# Shaping a helical minibinder against CpxP

The target was the periplasmic repressor CpxP from Planctomycetia: MTTLSKTFVAFGLAAFLSVPVMAQPPGGRGMGMGGGGLSMLLSNKSVQEELKLTEDQAEKAKDLAAKTREKIEKATEGLEGPERGAKMREMAKELDDDAKAAMKDVLKPEQIKRLHQIQHQVQGYMAFTNEEVQKKLELTDAQKDEIKQIGEESREKMREIFQEAQGDREAMMTKMREFRKETLAKVEAKLTDAQKSTWKEMTGEPFEIKMEGRGGR

The starting binder had 67 residues: SEEEFREAVNEVEKLLNEIYDKINSAPAIIEYKYFVGEYLSMKEARDTEFLRLFIQFLKYMIEELDE

Modelled complex:
Amino acid sequence: MTTLSKTFVAFGLAAFLSVPVMAQPPGGRGMGMGGGGLSMLLSNKSVQEELKLTEDQAEKAKDLAAKTREKIEKATEGLEGPERGAKMREMAKELDDDAKAAMKDVLKPEQIKRLHQIQHQVQGYMAFTNEEVQKKLELTDAQKDEIKQIGEESREKMREIFQEAQGDREAMMTKMREFRKETLAKVEAKLTDAQKSTWKEMTGEPFEIKMEGRGGR
Amino acid sequence: SEEEFREAVNEVEKLLNEIYDKINSAPAIIEYKYFVGEYLSMKEARDTEFLRLFIQFLKYMIEELDE
């Protein structure tokens, strides 16, 4: 509900988005945020203001997000837990392709570029385990190994935070947020100056997304 | 024990599904996928204690989403 949720983006890189392409998570959204994620990001009011969407574009973004949710709900009707997640994994590429195609029909190229920049900012450290990001940055095998190692070390730090802040929700969320920033900084330190410049372009100007209330979508 | 492991796995999956049903934005979906990845790592390692610590964190996350 708040931007506190963003702090957890830094954790799962070695296990979830690791370059060895470890198994898709049971949740089934393994294509990152392409289909469902991008359309939902585009439907966020603060993002729409940043992209300077027209009222027509904002309405179409809302429709795209609604169609994506409806498709998921219909396809997963009657499924529970792991079965629902597995079905969503099967759909992930289709949802991603649908969203990308729809955005080209709705958004201008510069709006699409800014949306991807915002997506990379939101992904944080996890972006560096994405194959397309790795290709664009031209990460070496040695760098990929170092990033994987940072992810593994980060898992142990996460365990320590859970133990230290057990019973204290505010402390746990604050420590997790700081941990995300620290993990991203460690990964960025492994990049060359040229790669850092490319990453800066891929993320663009800093932007802080405002989470909408549960009923305020 | 095997029973404790299975109970922890079932609870984590239940909480992750509840989180997915509550999320309404790309940032939360990115976090969901991240936490599913951590769960898979803990499950593969059969780390019941880590899974139990994770349960507490997921409950806090659900409380945040309910606000």

The binder's first helix touched target Arg84, and its second lay against target residues including Met33, Met40 and Leu41. Its third covered a hydrophobic stretch around target Phe162, Met172 and Met176, bordered by arginines. All structures and outcomes here were computed, and none has been tested experimentally.

## The first two helices

With I29F, we'd expect much stronger binding than the starting design's, and this variant became the incumbent, the best design so far and the base for further substitutions. Binder Ile29 had rested on target Met40; the phenylalanine also reached Gly37. A glycine leaves backbone exposed, which plausibly suited a flat ring. The binder shifted too, pairing its Glu13 with target Arg89.

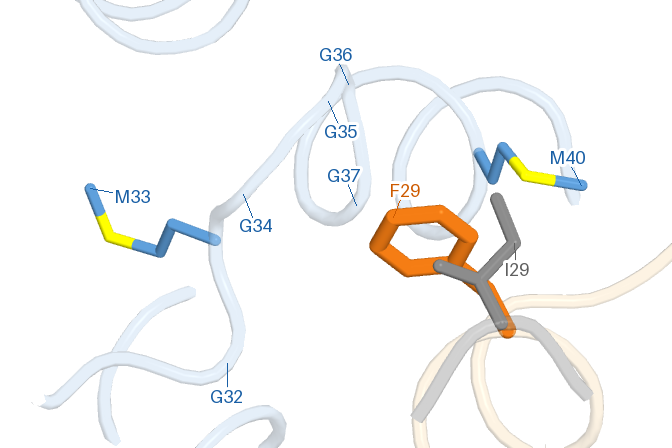
I29F, with the old side chain gray, the new one orange, and target residues including Gly37 and Met40 blue. These views use one predicted model apiece and draw its polar contacts as dashes; a bond that most other predictions lack is treated as absent in the text.

In the I23V, F29K mutant, predicted binding was diminished. Binder Val23 lost the isoleucine's packing on target Met40 and its backbone hydrogen bond to Arg69, while binder Lys29 only grazed Met40. Both substitutions withdrew hydrophobic cover from the same methionine, so either could have been responsible.

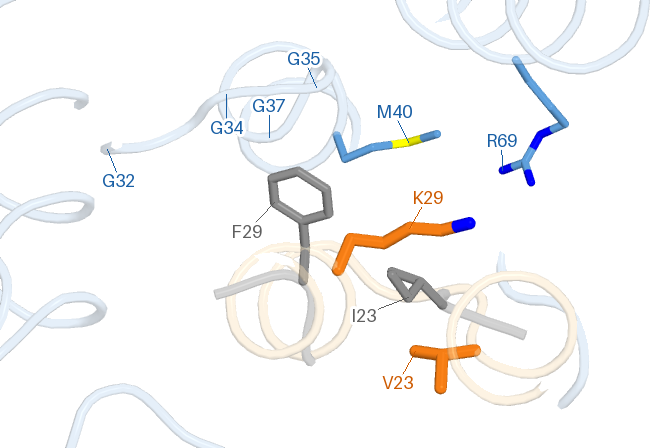
I23V and F29K, with target Gly37, Met40 and Arg69.

Y20F with I23E seemed to hurt modelled binding badly. Binder Tyr20 had lain against target Ile72 and Met88, but the phenylalanine found no lasting partner. Binder Glu23 left target Met40 and merely brushed Glu212 and Gly213. A charge probably suited the methionine poorly, though the missing hydroxyl may also have mattered.

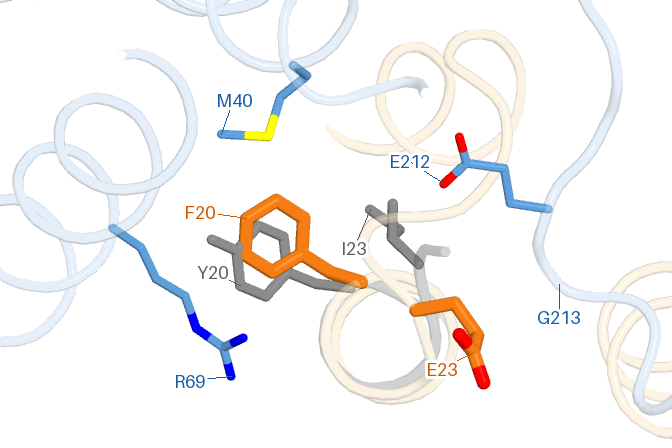
Y20F and I23E, the old binder laid onto the new pose, with target Met40, Arg69, Glu212 and Gly213.

For E13D with Y34I, predicted affinity declined from the incumbent's. The shorter binder Asp13 kept target Gly81 but lost Pro82 and the Arg89 salt bridge, suggesting that reach mattered as well as charge. Binder Ile34 still met target Met126, as the tyrosine had, but its share of the loss could not be separated.

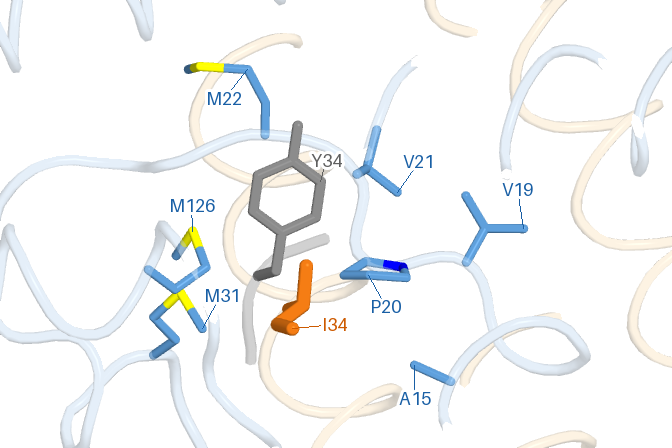
Y34I, with target residues including Met31 and Met126.

## The third helix at target Phe162

F54M had no appreciable effect on predicted binding, and the incumbent stayed. Binder Phe54 had packed against target Phe162, which the methionine scarcely reached. New contacts on target Met158 and Arg155 in the shifted pose may have compensated.

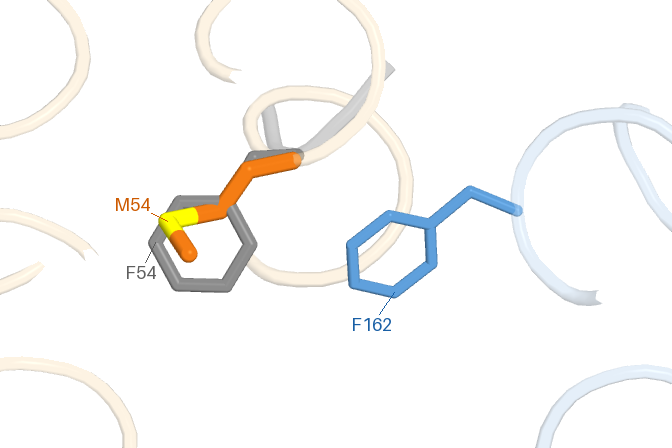
F54M, with target Phe162.

The call for F50L was that computed binding was sharply up, making this the new incumbent. Binder Leu50 kept the ring's contacts with target Arg155, Arg159 and Phe162 and added Met158. The smaller, branched side chain may have let the binder seat better, since its Ala26 now reached target Asn44 and its Tyr34 reached target Arg180.

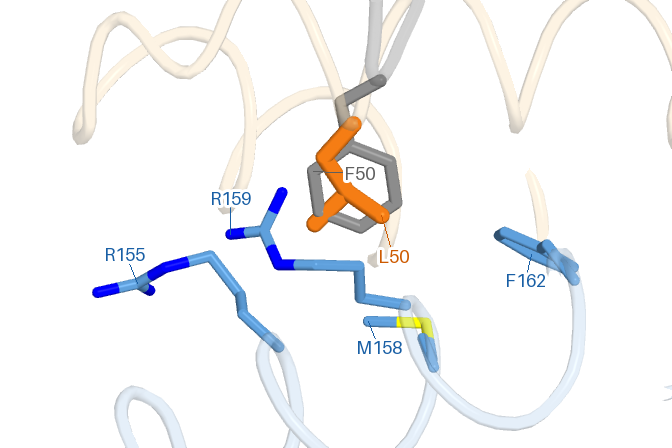
F50L, with target Arg155, Met158, Arg159 and Phe162.

## Acidic side chains and the second helix

For E31Y, we'd expect far weaker binding than the incumbent's. Binder Glu31 had formed a salt bridge with target Arg180; the tyrosine instead met target Leu13, Phe16 and Leu17. Binder Glu38 lost its own bridge to that arginine. The new hydrophobic contacts apparently could not repay the lost charge pairing.

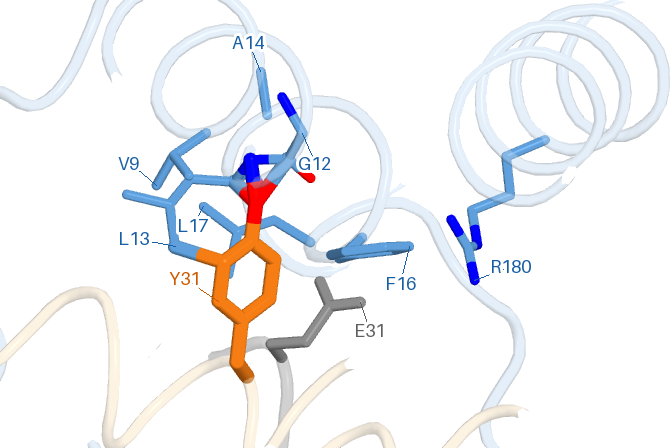
E31Y, with target Leu13, Phe16, Leu17 and Arg180.

The A26Y mutant showed diminished binding in the prediction. Binder Ala26 had sat against target Met40 and Asn44. The tyrosine spread across target Gly37, Met40, Leu41, Val122 and Ile209, but the pose moved and binder Leu50 left target Met158. Extra bulk may have disturbed the fit elsewhere.

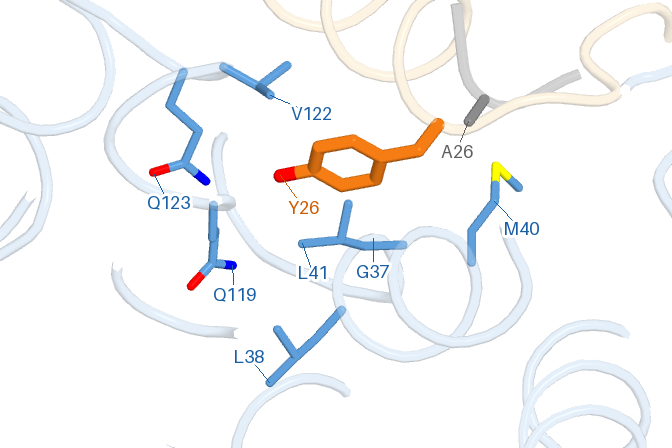
A26Y, with target Gly37, Met40, Leu41 and Val122.

E13K appeared to hurt predicted binding severely. Binder Glu13 had lain on target Gly81 and Pro82 while pairing with Arg89; lysine retained only a glancing contact with Pro82. Reversing the charge near an arginine presumably turned attraction into repulsion, and binder Asn17 also lost its packing on target Arg84.

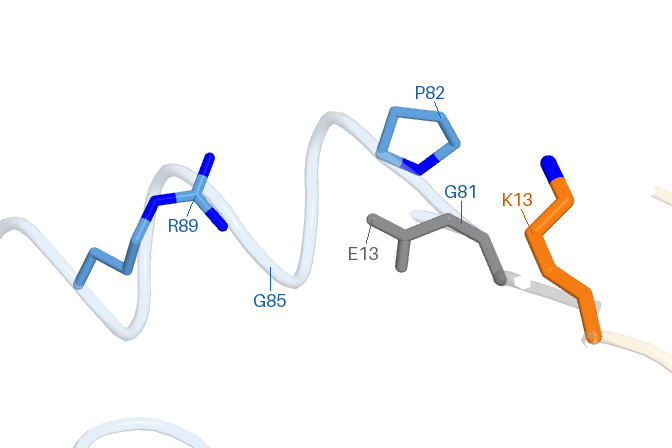
E13K, with target Gly81, Pro82, Gly85 and Arg89.

With E67Q, computed affinity hardly departed from that of the incumbent, which was retained. The binder's terminal glutamate had formed a salt bridge with target Arg169, which the glutamine only skimmed. An ion pair at a chain end is often mobile and well solvated, perhaps explaining why this one was dispensable.

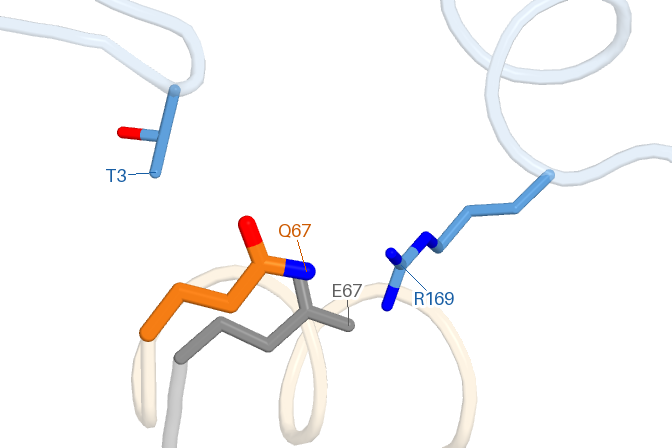
E67Q, with target Thr3 and Arg169.

## Aromatic contacts across the interface

Y34W weakened predicted binding. Tryptophan preserved the packing on target Tyr125, Met126 and Arg180, but lost the hydrogen bonds from binder Tyr34 to the backbone of target Val122 and Gln123. A larger ring seemingly could not make up for polar contacts left unreplaced.

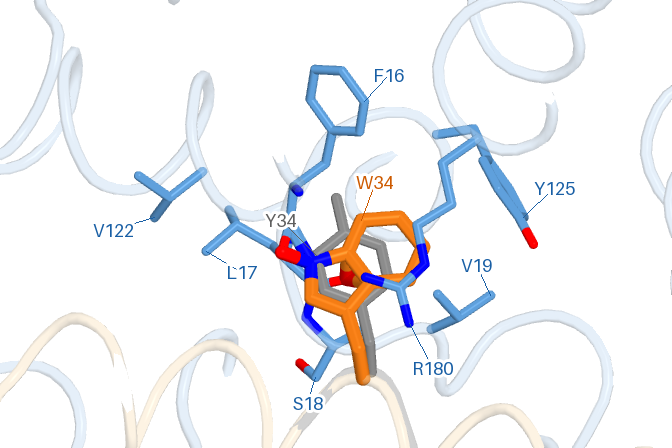
Y34W, with target residues including Val122, Tyr125 and Arg180.

For Y20E with D47E, modelled binding was far down. Binder Tyr20 had covered target Ile72 and Met88, while binder Asp47 paired with target Arg159 close to Glu156. The variant could not be placed reliably, so there were no new contacts to interpret. A carboxylate facing hydrophobic residues was one possible cause, and repulsion from target Glu156 another.

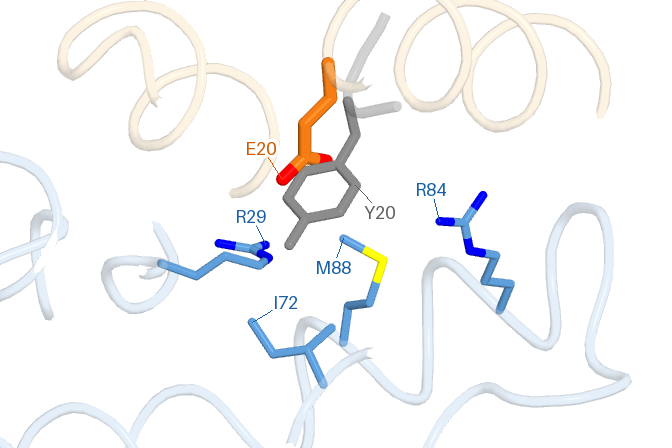
Y20E, the variant laid onto the earlier design's pose, with target Ile72, Arg84 and Met88.

From L53F, we'd expect weaker binding than the incumbent's. The ring met the same target residues as the leucine, Arg159, Phe162 and Gln163, so the local contacts did not explain the decline. Further along, binder Phe57 lost touch with target Met176.

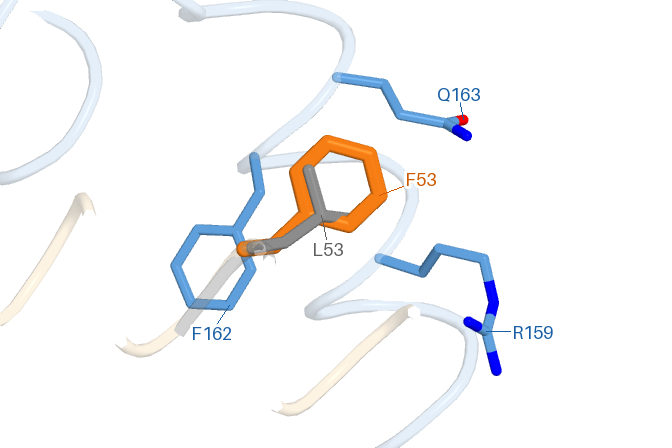
L53F, with target Arg159, Phe162 and Gln163.

In the E13Y, N24L mutant, predicted binding was greatly diminished. Binder Tyr13 gave up target Gly81, Pro82 and the Arg89 salt bridge for Pro26 and Met31, and binder Asn17 and Tyr20 lost contacts too. Binder position 24 made no consistent contact before or after. That pointed to the lost glutamate, as with E13K, although this trial did not isolate it.

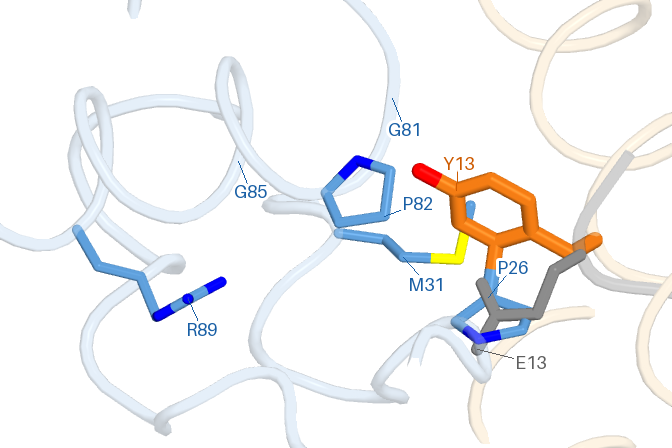
E13Y, with target Pro26, Met31, Gly81, Pro82 and Arg89.

F35A with F57Y seemed to help computed binding, and both passed into the incumbent. Binder Tyr57 kept the packing on target Phe162, Met172 and Met176, added Met173, and hydrogen-bonded to Arg180. Binder position 35 only brushed that arginine either way, while binder Glu31 and Glu64 gained salt bridges to target Arg177. The hydroxyl offered a natural explanation, but removing the ring at 35 may also have allowed the shift.

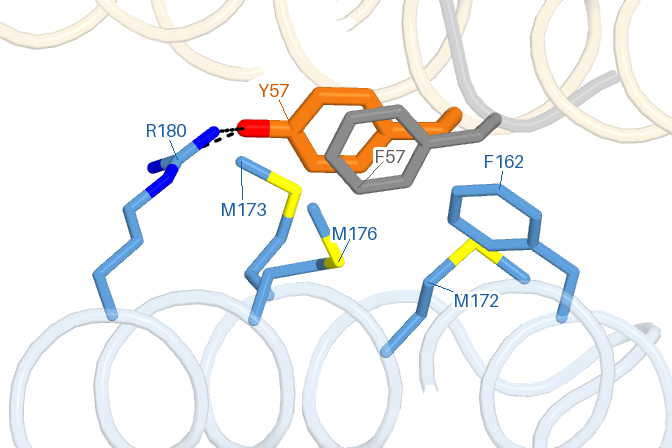
F57Y, with target Phe162, Met172, Met173, Met176 and Arg180.

For Y34D with Y60D, predicted affinity was about level with the incumbent's, and neither was kept. Binder Asp34 lost the tyrosine's hydrogen bonds to the target backbone and much of its packing, but formed a salt bridge with target Arg180. Binder Asp60 stayed on target Arg169 and Met172 while losing Asp168 and the hydrogen bond to Gly167. The new ion pair, unavailable to isoleucine or tryptophan at 34, may have offset these losses.

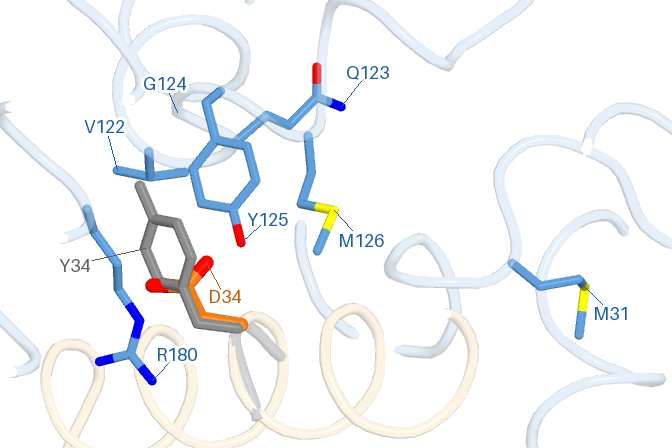
Y34D, with target Val122, Gln123, Gly124, Tyr125, Met126 and Arg180.

## The whole interface

The best design carried I29F, F35A, F50L and F57Y, and was predicted to bind far better than the start, with a confidently modelled interface: SEEEFREAVNEVEKLLNEIYDKINSAPAFIEYKYAVGEYLSMKEARDTELLRLFIQYLKYMIEELDE

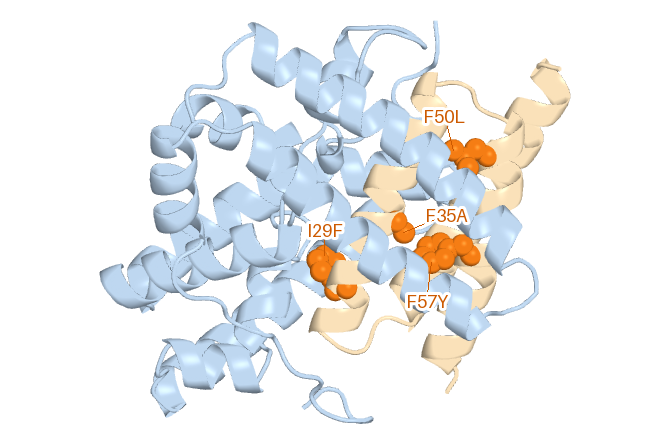
The final complex, with the target pale blue, the binder pale orange, and side chains that differ from the start as orange spheres.

The predictions favored hydrophobic side chains of matched size: binder Phe29 over target Gly37 and Met40, leucine rather than phenylalanine at binder positions 50 and 53 beside target Phe162, and a small residue at binder position 26. They also favored binder Tyr57 among the target's methionines, tested only together with binder Ala35.

Around that packing, they favored glutamates at binder positions 13 and 31, facing target arginines, and a residue at 34 able to make a polar contact, through tyrosine's hydrogen bonds or perhaps aspartate's salt bridge. Binder Tyr20 and Ile23 looked worth keeping, though only paired substitutions tested them, while positions 54 and 67 tolerated the changes tried. The things to avoid were losing the acid opposite target Arg89, probably placing charges against the target's hydrophobic patches, and adding bulk simply to touch more surface.